The target was a Roadblock/LAMTOR2 domain-containing protein from Streptomyces.

Target sequence: MLAQNPGALVICDFLIGQEDVVVHTVATRERQAINPLAPAIQQQAGLDLEALSAYLKQAGEAGAGKPVVTASGNVAAVRLKLEGKGDAFLVVAVGDRPGAQDSARVSALAKALASQVR

Starting minibinder sequence: SSKKVKVTPEKISEGDVLPTWRFTFTLDDEADAKKALKKLLAYAQAYLAKKNGEIEKKSIELELEEED

The predicted pose of the binder on its target:
């Protein structure tokens, strides 16, 4: 009963210049490391439940290192490559609400951040 | 040049939810954020390796190096 460690979530709040960037990372022993991040994705991207469900499926099916950006354009999730057991995901959010973001920028940031995690 | 930043993790959940640690940084650029994230994810991975899930350090000193 004491050995219940299904994973860990690390949240980094960055204020880079004047821009808020929040990074969620999760590593789990089981698959589907994106699922613990669902509330953060929903809140930051402003998704209703149906859109969230579709997004989680899309992001979970993408290959490692391939970011998937929300329709809001301000949030991207990317599966991390692990050399061991388990699964890991990173989610980056730029700003505190959905807006007319350049989705290519958010995708590039997610990819760059994910490349540092090896 | 080297830059050192000391940050103390805040554990914000335990029990039936996924153990969660929050770190807050004010940084000059995204390169520093990438370095900080790499070290913090290593702490999360070390947490998974320990049966009791305890991070061994109360604070983290990060050495941020110029890459140019």
């Amino acid at each position: 009963m004491l050995a219940q460690n299904p994973g860990a979530l690390v949240i980094c709040d960055f204020l880079i210049g004047q821009e808020d960037v929040v990074v969620h990372t999760v590593a789990t022993r089981e698959r589907q490391a994106i699922n613990p991040l669902a509330p953060a994705i929903q809140q930051q991207a402003g998704l209703d439940l149906e859109a969230l469900s579709a997004y989680l499926k899309q992001a979970g099916e993408a290959g490692a290192g391939k970011p998937v950006v929300t329709a809001s354009g301000n949030v991207a999730a990317v599966r991390l490559k692990l050399e061991g057991k388990g699964d890991a995901f990173l989610v980056v959010a730029v700003g505190d609400r959905p807006g007319a973001q350049d989705s290519a920028r958010v995708s590039a940031l997610a990819k760059a951040l994910a490349s540092q995690v090896r | 040049s080297s830059k050192k930043v000391k940050v103390t993790p805040e554990k914000i959940s335990e029990g039936d939810v996924l153990p969660t640690w929050r770190f807050t940084f004010t940084l000059d650029d995204e390169a520093d954020a990438k370095k900080a994230l790499k070290k913090l994810l290593a702490y999360a991975q070390a947490y998974l390796a320990k049966k009791n899930g305890e991070i061994e350090k109360k604070s983290i000193e990060l050495e941020l190096e110029e890459e140019d």

All structures and binding effects described here were predicted by computation, and none was measured.

## Design 1

W21I+D28L+Y47Q performed about as well in silico as the starting binder, which remained the current lead. The start had no reliably modelled binding position. In the variant, binder Ile21 made backbone hydrogen bonds with Leu9 and Ile11 on a target strand. The binder's loop residue Leu28 only grazed target Ile16 and Gly17, and its helix residue Gln47 found no lasting partner.

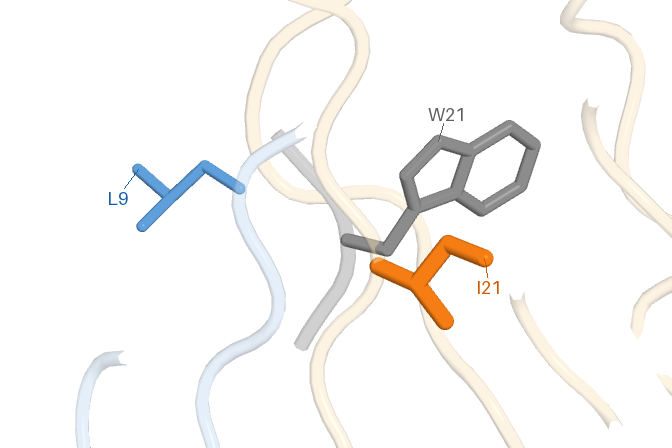
W21I beside target Leu9, with the old side chain in gray, the new one in orange and the target in blue. Throughout, dashed lines are the polar contacts of just the one model drawn; the text goes by what most predictions agree on, which may be fewer bonds.

## Design 2

P19R+Y47Q+K50E left the modelled interaction essentially unchanged. These swaps added a positive charge to a binder loop, and removed a ring and reversed a charge on its helix. The binder's placement stayed uncertain, so there were no contacts to interpret.

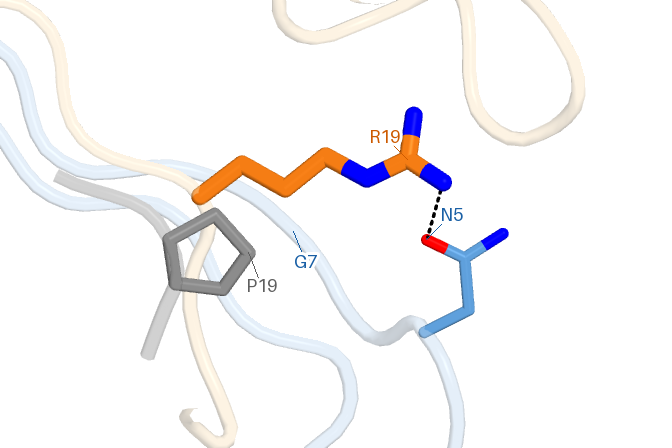
P19R with target Asn5 and Gly7.

## Design 3

R22L+A33Y+K51F was computed to be neutral. Hydrophobic side chains replaced positive ones at binder positions 22 and 51, and helix position 33 gained a ring. This extra nonpolar surface did not settle the binder onto the target.

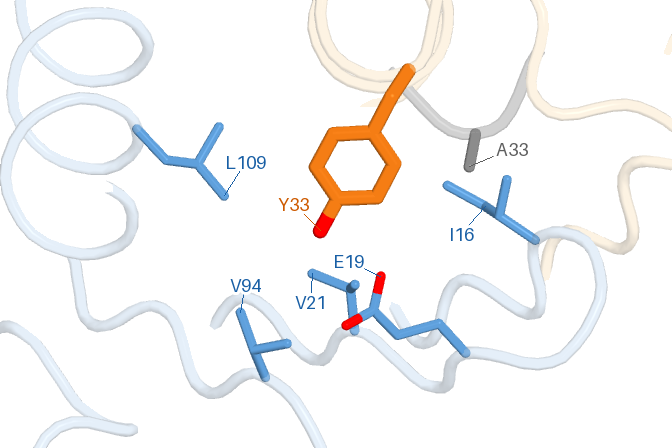
A33Y with target Ile16, Glu19, Val21, Val94 and Leu109, the old binder overlaid on the new pose.

## Design 4

W21F+L37I+L41F outperformed the start in silico and became the current lead. The binder now had a defined position, with its strand residue Phe21 hydrogen-bonded, backbone to backbone, to target Leu9 and Ile11. From the binder helix, Ile37 nestled against target Cys12, Phe14, Val23 and Leu113, while Phe41 reached target Thr25, Ala27, Leu80, Leu82, Ala88 and Val117.

A branched aliphatic chain and an aromatic ring plausibly suited this largely nonpolar surface by shielding it from water. Because the swaps arrived together, none could be credited alone.

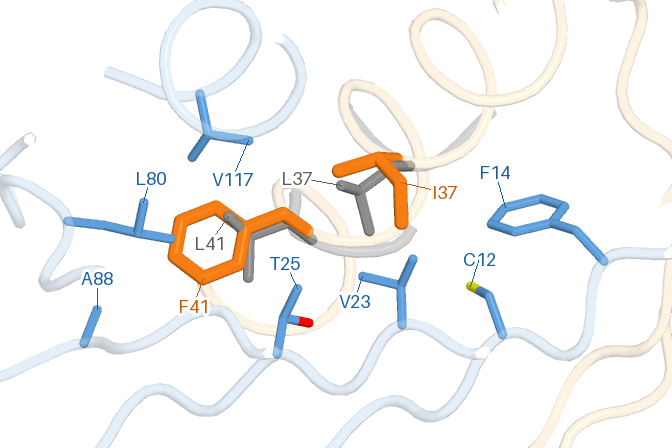
L37I and L41F with target Cys12, Phe14, Val23, Thr25, Leu80, Ala88 and Val117.

## Design 5

P19V+F21T+F41L was predicted to be harmful, and the binder lost its defined position. In the current lead, binder Pro19 and Phe21 had paired with the target strand through their backbones, which valine and threonine could in principle also do. Removing the rings at binder positions 21 and 41 may instead have loosened hydrophobic packing.

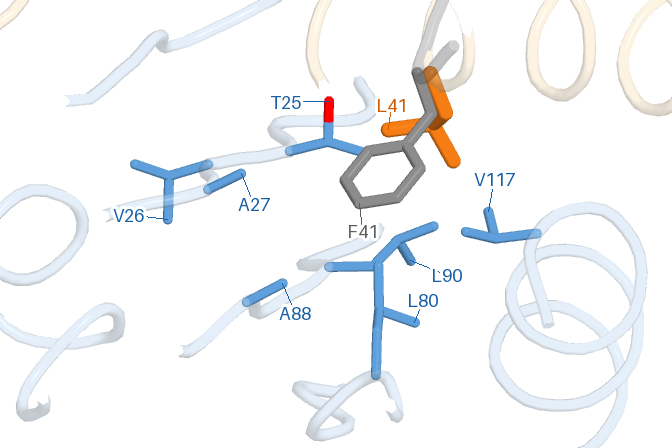
F41L with target Thr25, Val26, Ala27, Leu80, Ala88, Leu90 and Val117.

## Design 6

F23V+E30R+L40F came out level with the current lead in silico and was not kept. Binder Val23 preserved the strand pairing but gave up target Val10, which binder Phe40 picked up. Binder Glu30 had formed a salt bridge with target Arg105. Its replacement bridged to target Glu19 but sat near the like charge of Arg105, so gains and losses may have cancelled.

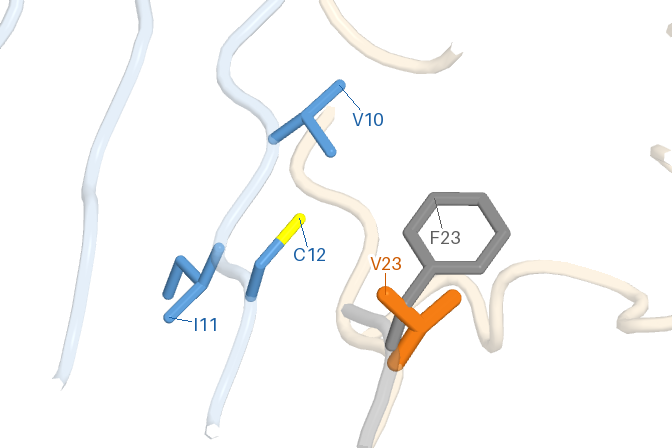
F23V with target Val10, Ile11 and Cys12.

## Design 7

With T20K+T26D+I37F, the modelled interaction got weaker, and the binder could no longer be placed reliably. Its Thr20 had rested against target Leu9 and Ile11, and its Thr26 had brushed target Leu15. Charges probably suited those nonpolar neighbors poorly, or a ring may have crowded the site that binder Ile37 occupied.

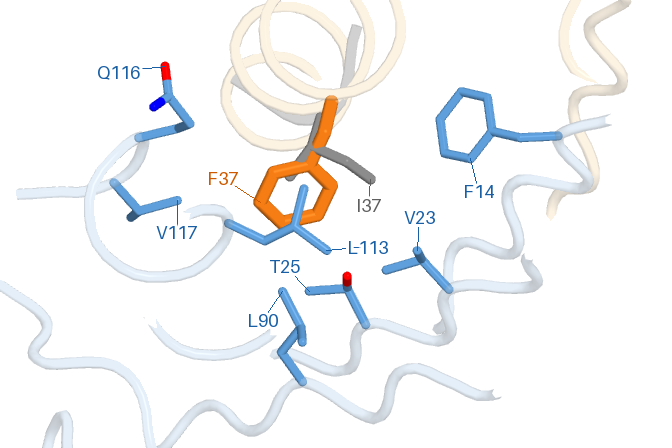
I37F with target Phe14, Val23, Thr25, Leu90, Leu113, Gln116 and Val117.

## Design 8

E30F+F41M+L48F underperformed in silico, leaving no dependable complex. It removed the binder's salt bridge to target Arg105, traded binder Phe41 for a flexible chain, and enlarged binder Leu48, which had lain against target Gly7, Ala27 and Thr28. Any of these could have been responsible.

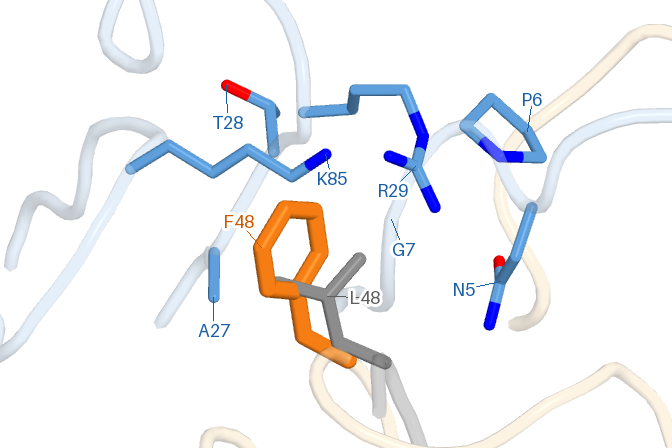
L48F with target Asn5, Pro6, Gly7, Ala27, Thr28, Arg29 and Lys85.

## Design 9

L27Y+D29M+L48T was predicted to be harmless, and the current lead stayed. Binder Leu27 had contacted target Phe14 and bonded to the backbone of Leu15 and Gly17, whereas tyrosine only skimmed Leu15. Binder Met29 had no stable partner. The smaller, polar binder Thr48 left target Ala27 and Thr28 but hydrogen-bonded to the backbone of target Ala8, perhaps offsetting the losses.

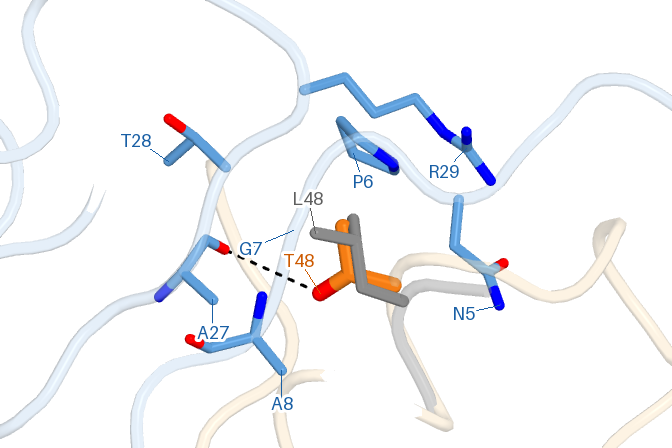
L48T with target Asn5 to Ala8 and Ala27 to Arg29.

## Design 10

A33L+F41L+K50R was expected to reduce affinity, and the binding position became uncertain. On the binder helix, Ala33 had sat against target Phe14, Phe41 had covered a broad hydrophobic patch, and Lys50 had hardly reached target Gln4 and Asn5. Moving bulk from position 41 to 33 may have unseated the helix.

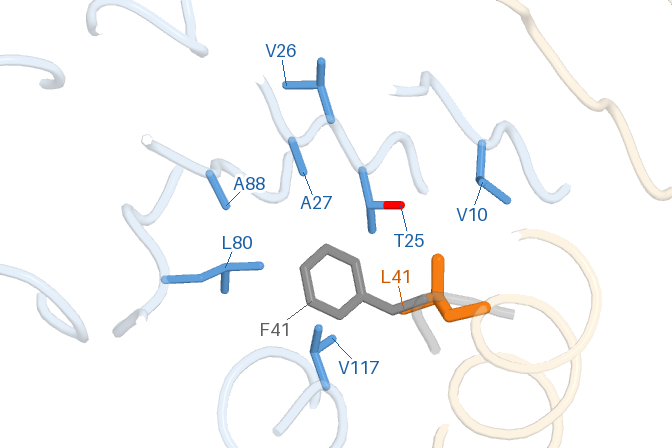
F41L with target Val10, Thr25, Val26, Ala27, Leu80, Ala88 and Val117.

## Design 11

L40M+Y47A+L48Y made little computed difference and was set aside. Binder Met40 still met target Cys12. Binder Ala47 lost the tyrosine's contacts with target Asn5 and Ala8, while binder Tyr48 lay against target Asn5 and Gly7. The new ring may have partly stood in for the one removed next door.

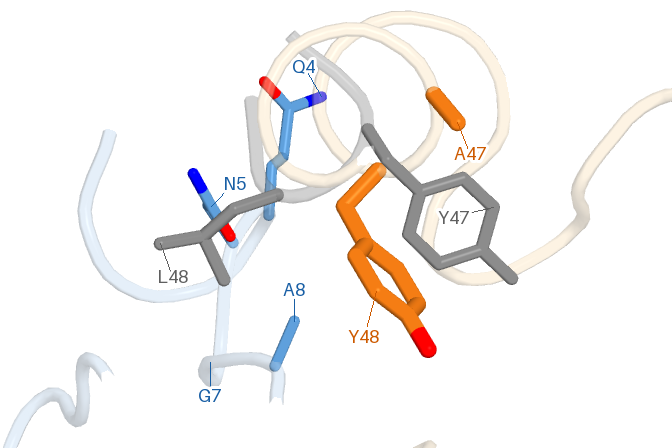
L48Y and Y47A with target Gln4, Asn5, Gly7 and Ala8, the old binder overlaid on the new pose.

## Design 12

After L18N+F25M+A33I, predicted affinity was about the same, so the current lead held. The binder shifted, and its Ile33 reached beyond target Phe14 to Ile16, Val21 and Leu113, showing that a larger residue could fit there. However, polar binder Asn18 largely withdrew from target Pro6, Gly7 and Pro36, and binder Met25 lost target Cys12.

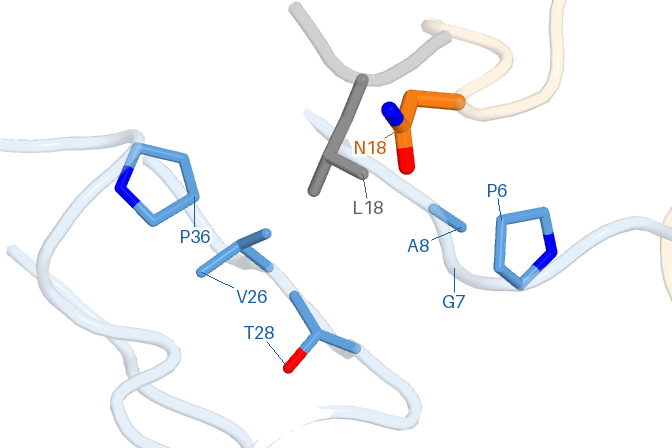
L18N with target Pro6, Gly7, Ala8, Val26, Thr28 and Pro36.

## Design 13

P19D+T24P+N52Y was computed to be neutral and was not adopted. In the binder's loops, Asp19 added a backbone bond to target Gly7, and Tyr52 leaned on target Pro6 and Arg29. Meanwhile, binder Phe23 and Phe25 lost backbone bonds to target Asp13 and Leu15, possibly because the proline between them distorted the strand.

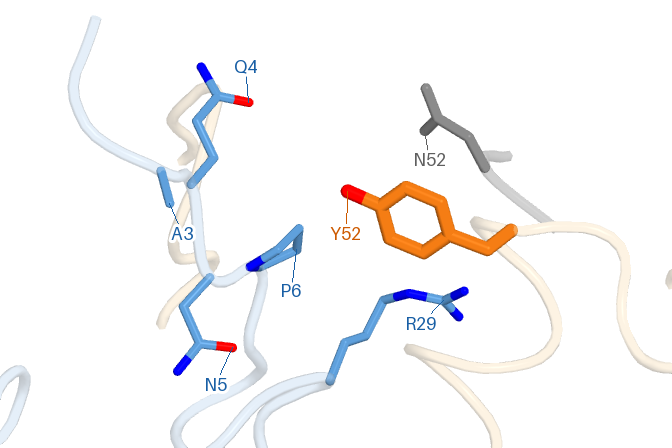
N52Y with target Ala3, Gln4, Asn5, Pro6 and Arg29.

## Design 14

P19V+L27S+A44I roughly matched the current lead in silico without replacing it. Binder Ala44 had only brushed target Ala8 and Val10, whereas isoleucine engaged both, along with Thr25, Val26 and Ala27. Binder Val19 added a backbone bond to target Gly7. These gains may have been offset as binder Ser27 lost target Phe14 and binder Phe25 lost its strand pairing.

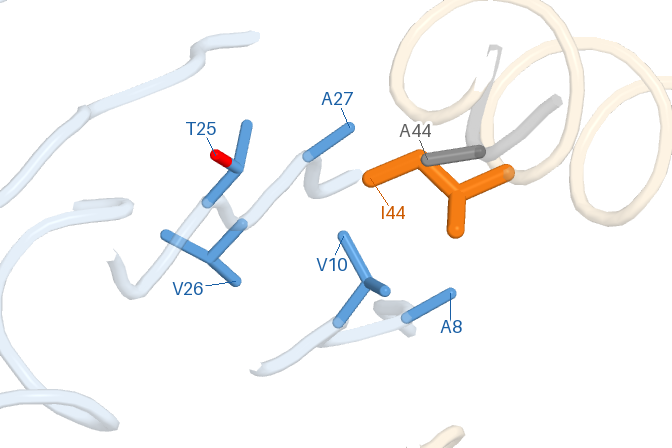
A44I with target Ala8, Val10, Thr25, Val26 and Ala27.

## Design 15

F21Q+A33W+Y47S was computed to be unfavorable and gave no trustworthy complex. Polar residues replaced the binder's aromatic Phe21 and Tyr47, although the ring at 47 had been dispensable in design 11. Likelier causes were the loss of hydrophobic bulk at 21 or a tryptophan too large for the space beside target Phe14.

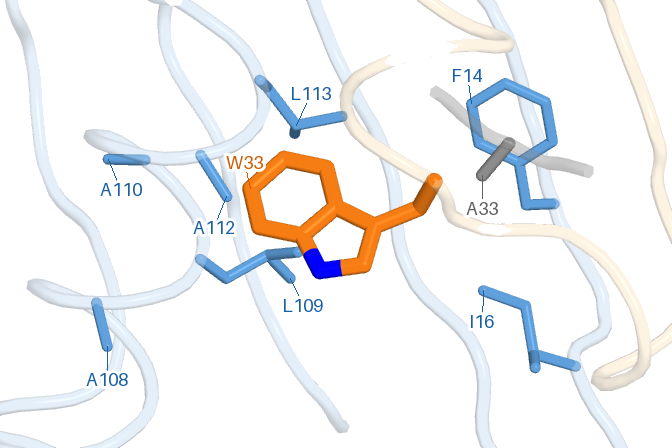
A33W with target Phe14, Ile16, Ala108 to Ala110, Ala112 and Leu113, the variant overlaid on the earlier pose.

## Design 16

K34Y+F41L+Y47F was predicted to be harmless but was not carried forward. Binder Leu41 kept target Thr25, Leu80 and Val117 while losing Ala27, Leu82 and Ala88, and binder Phe47 behaved much like the tyrosine. Binder Lys34 had contacted only target Gln116, whereas tyrosine also covered Leu109, Ala112 and Leu113 on the same helix. That coverage might explain why F41L was tolerated here, although designs 5 and 10 also differed in other swaps.

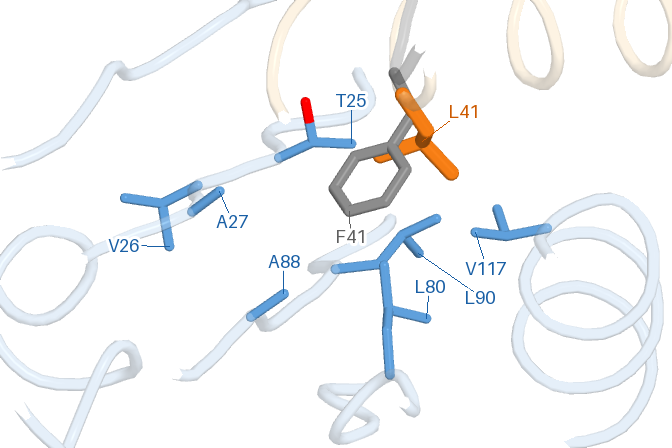
F41L with target Thr25, Val26, Ala27, Leu80, Ala88, Leu90 and Val117.

## Design 17

With E14D+K38L+Q45H, the modelled interaction got far stronger, and this design became the current lead. Binder Lys38 had only grazed target Gln116 and Val117, but leucine settled against Ala112, Leu113 and Gln116, a partly nonpolar helix face that probably favored an uncharged partner. Binder His45 met target Val10 and Thr25, where glutamine had met Leu82. Binder Asp14, like the glutamate before it, made no persistent contact.

The whole binder also shifted, bringing its Leu18, Thr24 and Ile37 against target Ala8, Leu15 and Val21, respectively, while its Ala33 left target Phe14. The helix swaps seemed the likeliest contributors, though neither was tested alone.

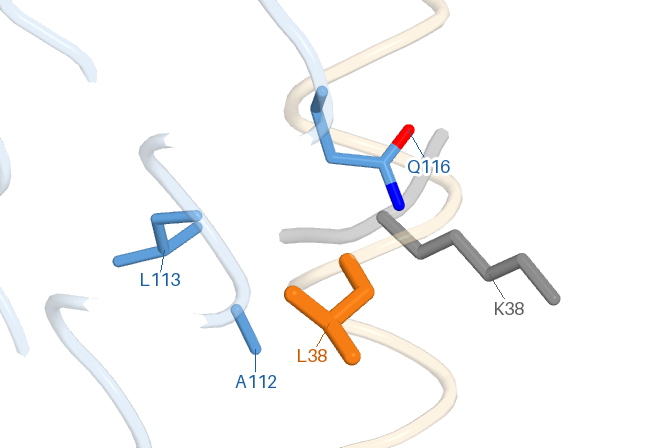
K38L with target Ala112, Leu113 and Gln116, the old binder overlaid on the new pose.

## What the predictions favored

Design 17 was the best overall and far outperformed the start in silico, carrying E14D+W21F+L37I+K38L+L41F+Q45H.

Final sequence: SSKKVKVTPEKISDGDVLPTFRFTFTLDDEADAKKAILKLFAYAHAYLAKKNGEIEKKSIELELEEED

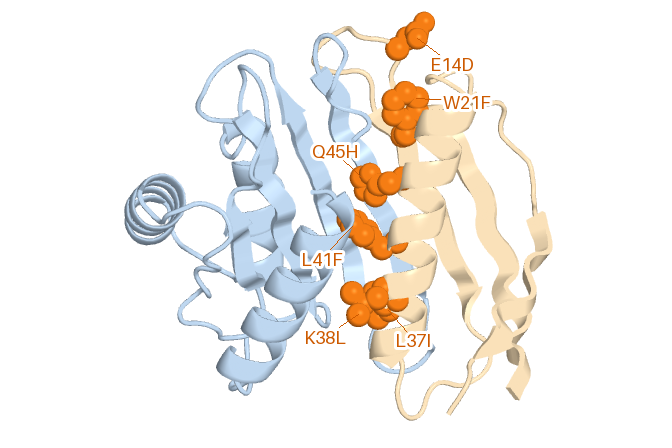
The final complex, with the target in pale blue, the binder in pale orange and side chains that differ from the start as orange spheres.

The predictions favored a binder whose backbone at positions 19, 21, 23, 25 and 27 paired with the target strand from Leu9 to Leu15. Hydrophobic side chains accompanied this pairing: binder Leu18 near target Leu9 and Pro36, and binder Phe23, Phe25 and Leu27 over target Val10, Cys12 and Phe14. Binder Arg22 added a salt bridge to target Asp13.

On the binder helix, they favored branched Ile37 against target Phe14, Ile16 and Val21, and aliphatic Leu38 against the target helix. Aromatic binder Phe41 ended among target Cys12, Val23, Leu90, Leu113, Gln116 and Val117, with binder His45 beside target Val10 and Thr25.

The binder changes to avoid, each seen only in combination, were polar residues at 21, charges at 20 and 26, a ring at 37, leucine or tryptophan at 33, and loss of the ring at 41 without added packing elsewhere.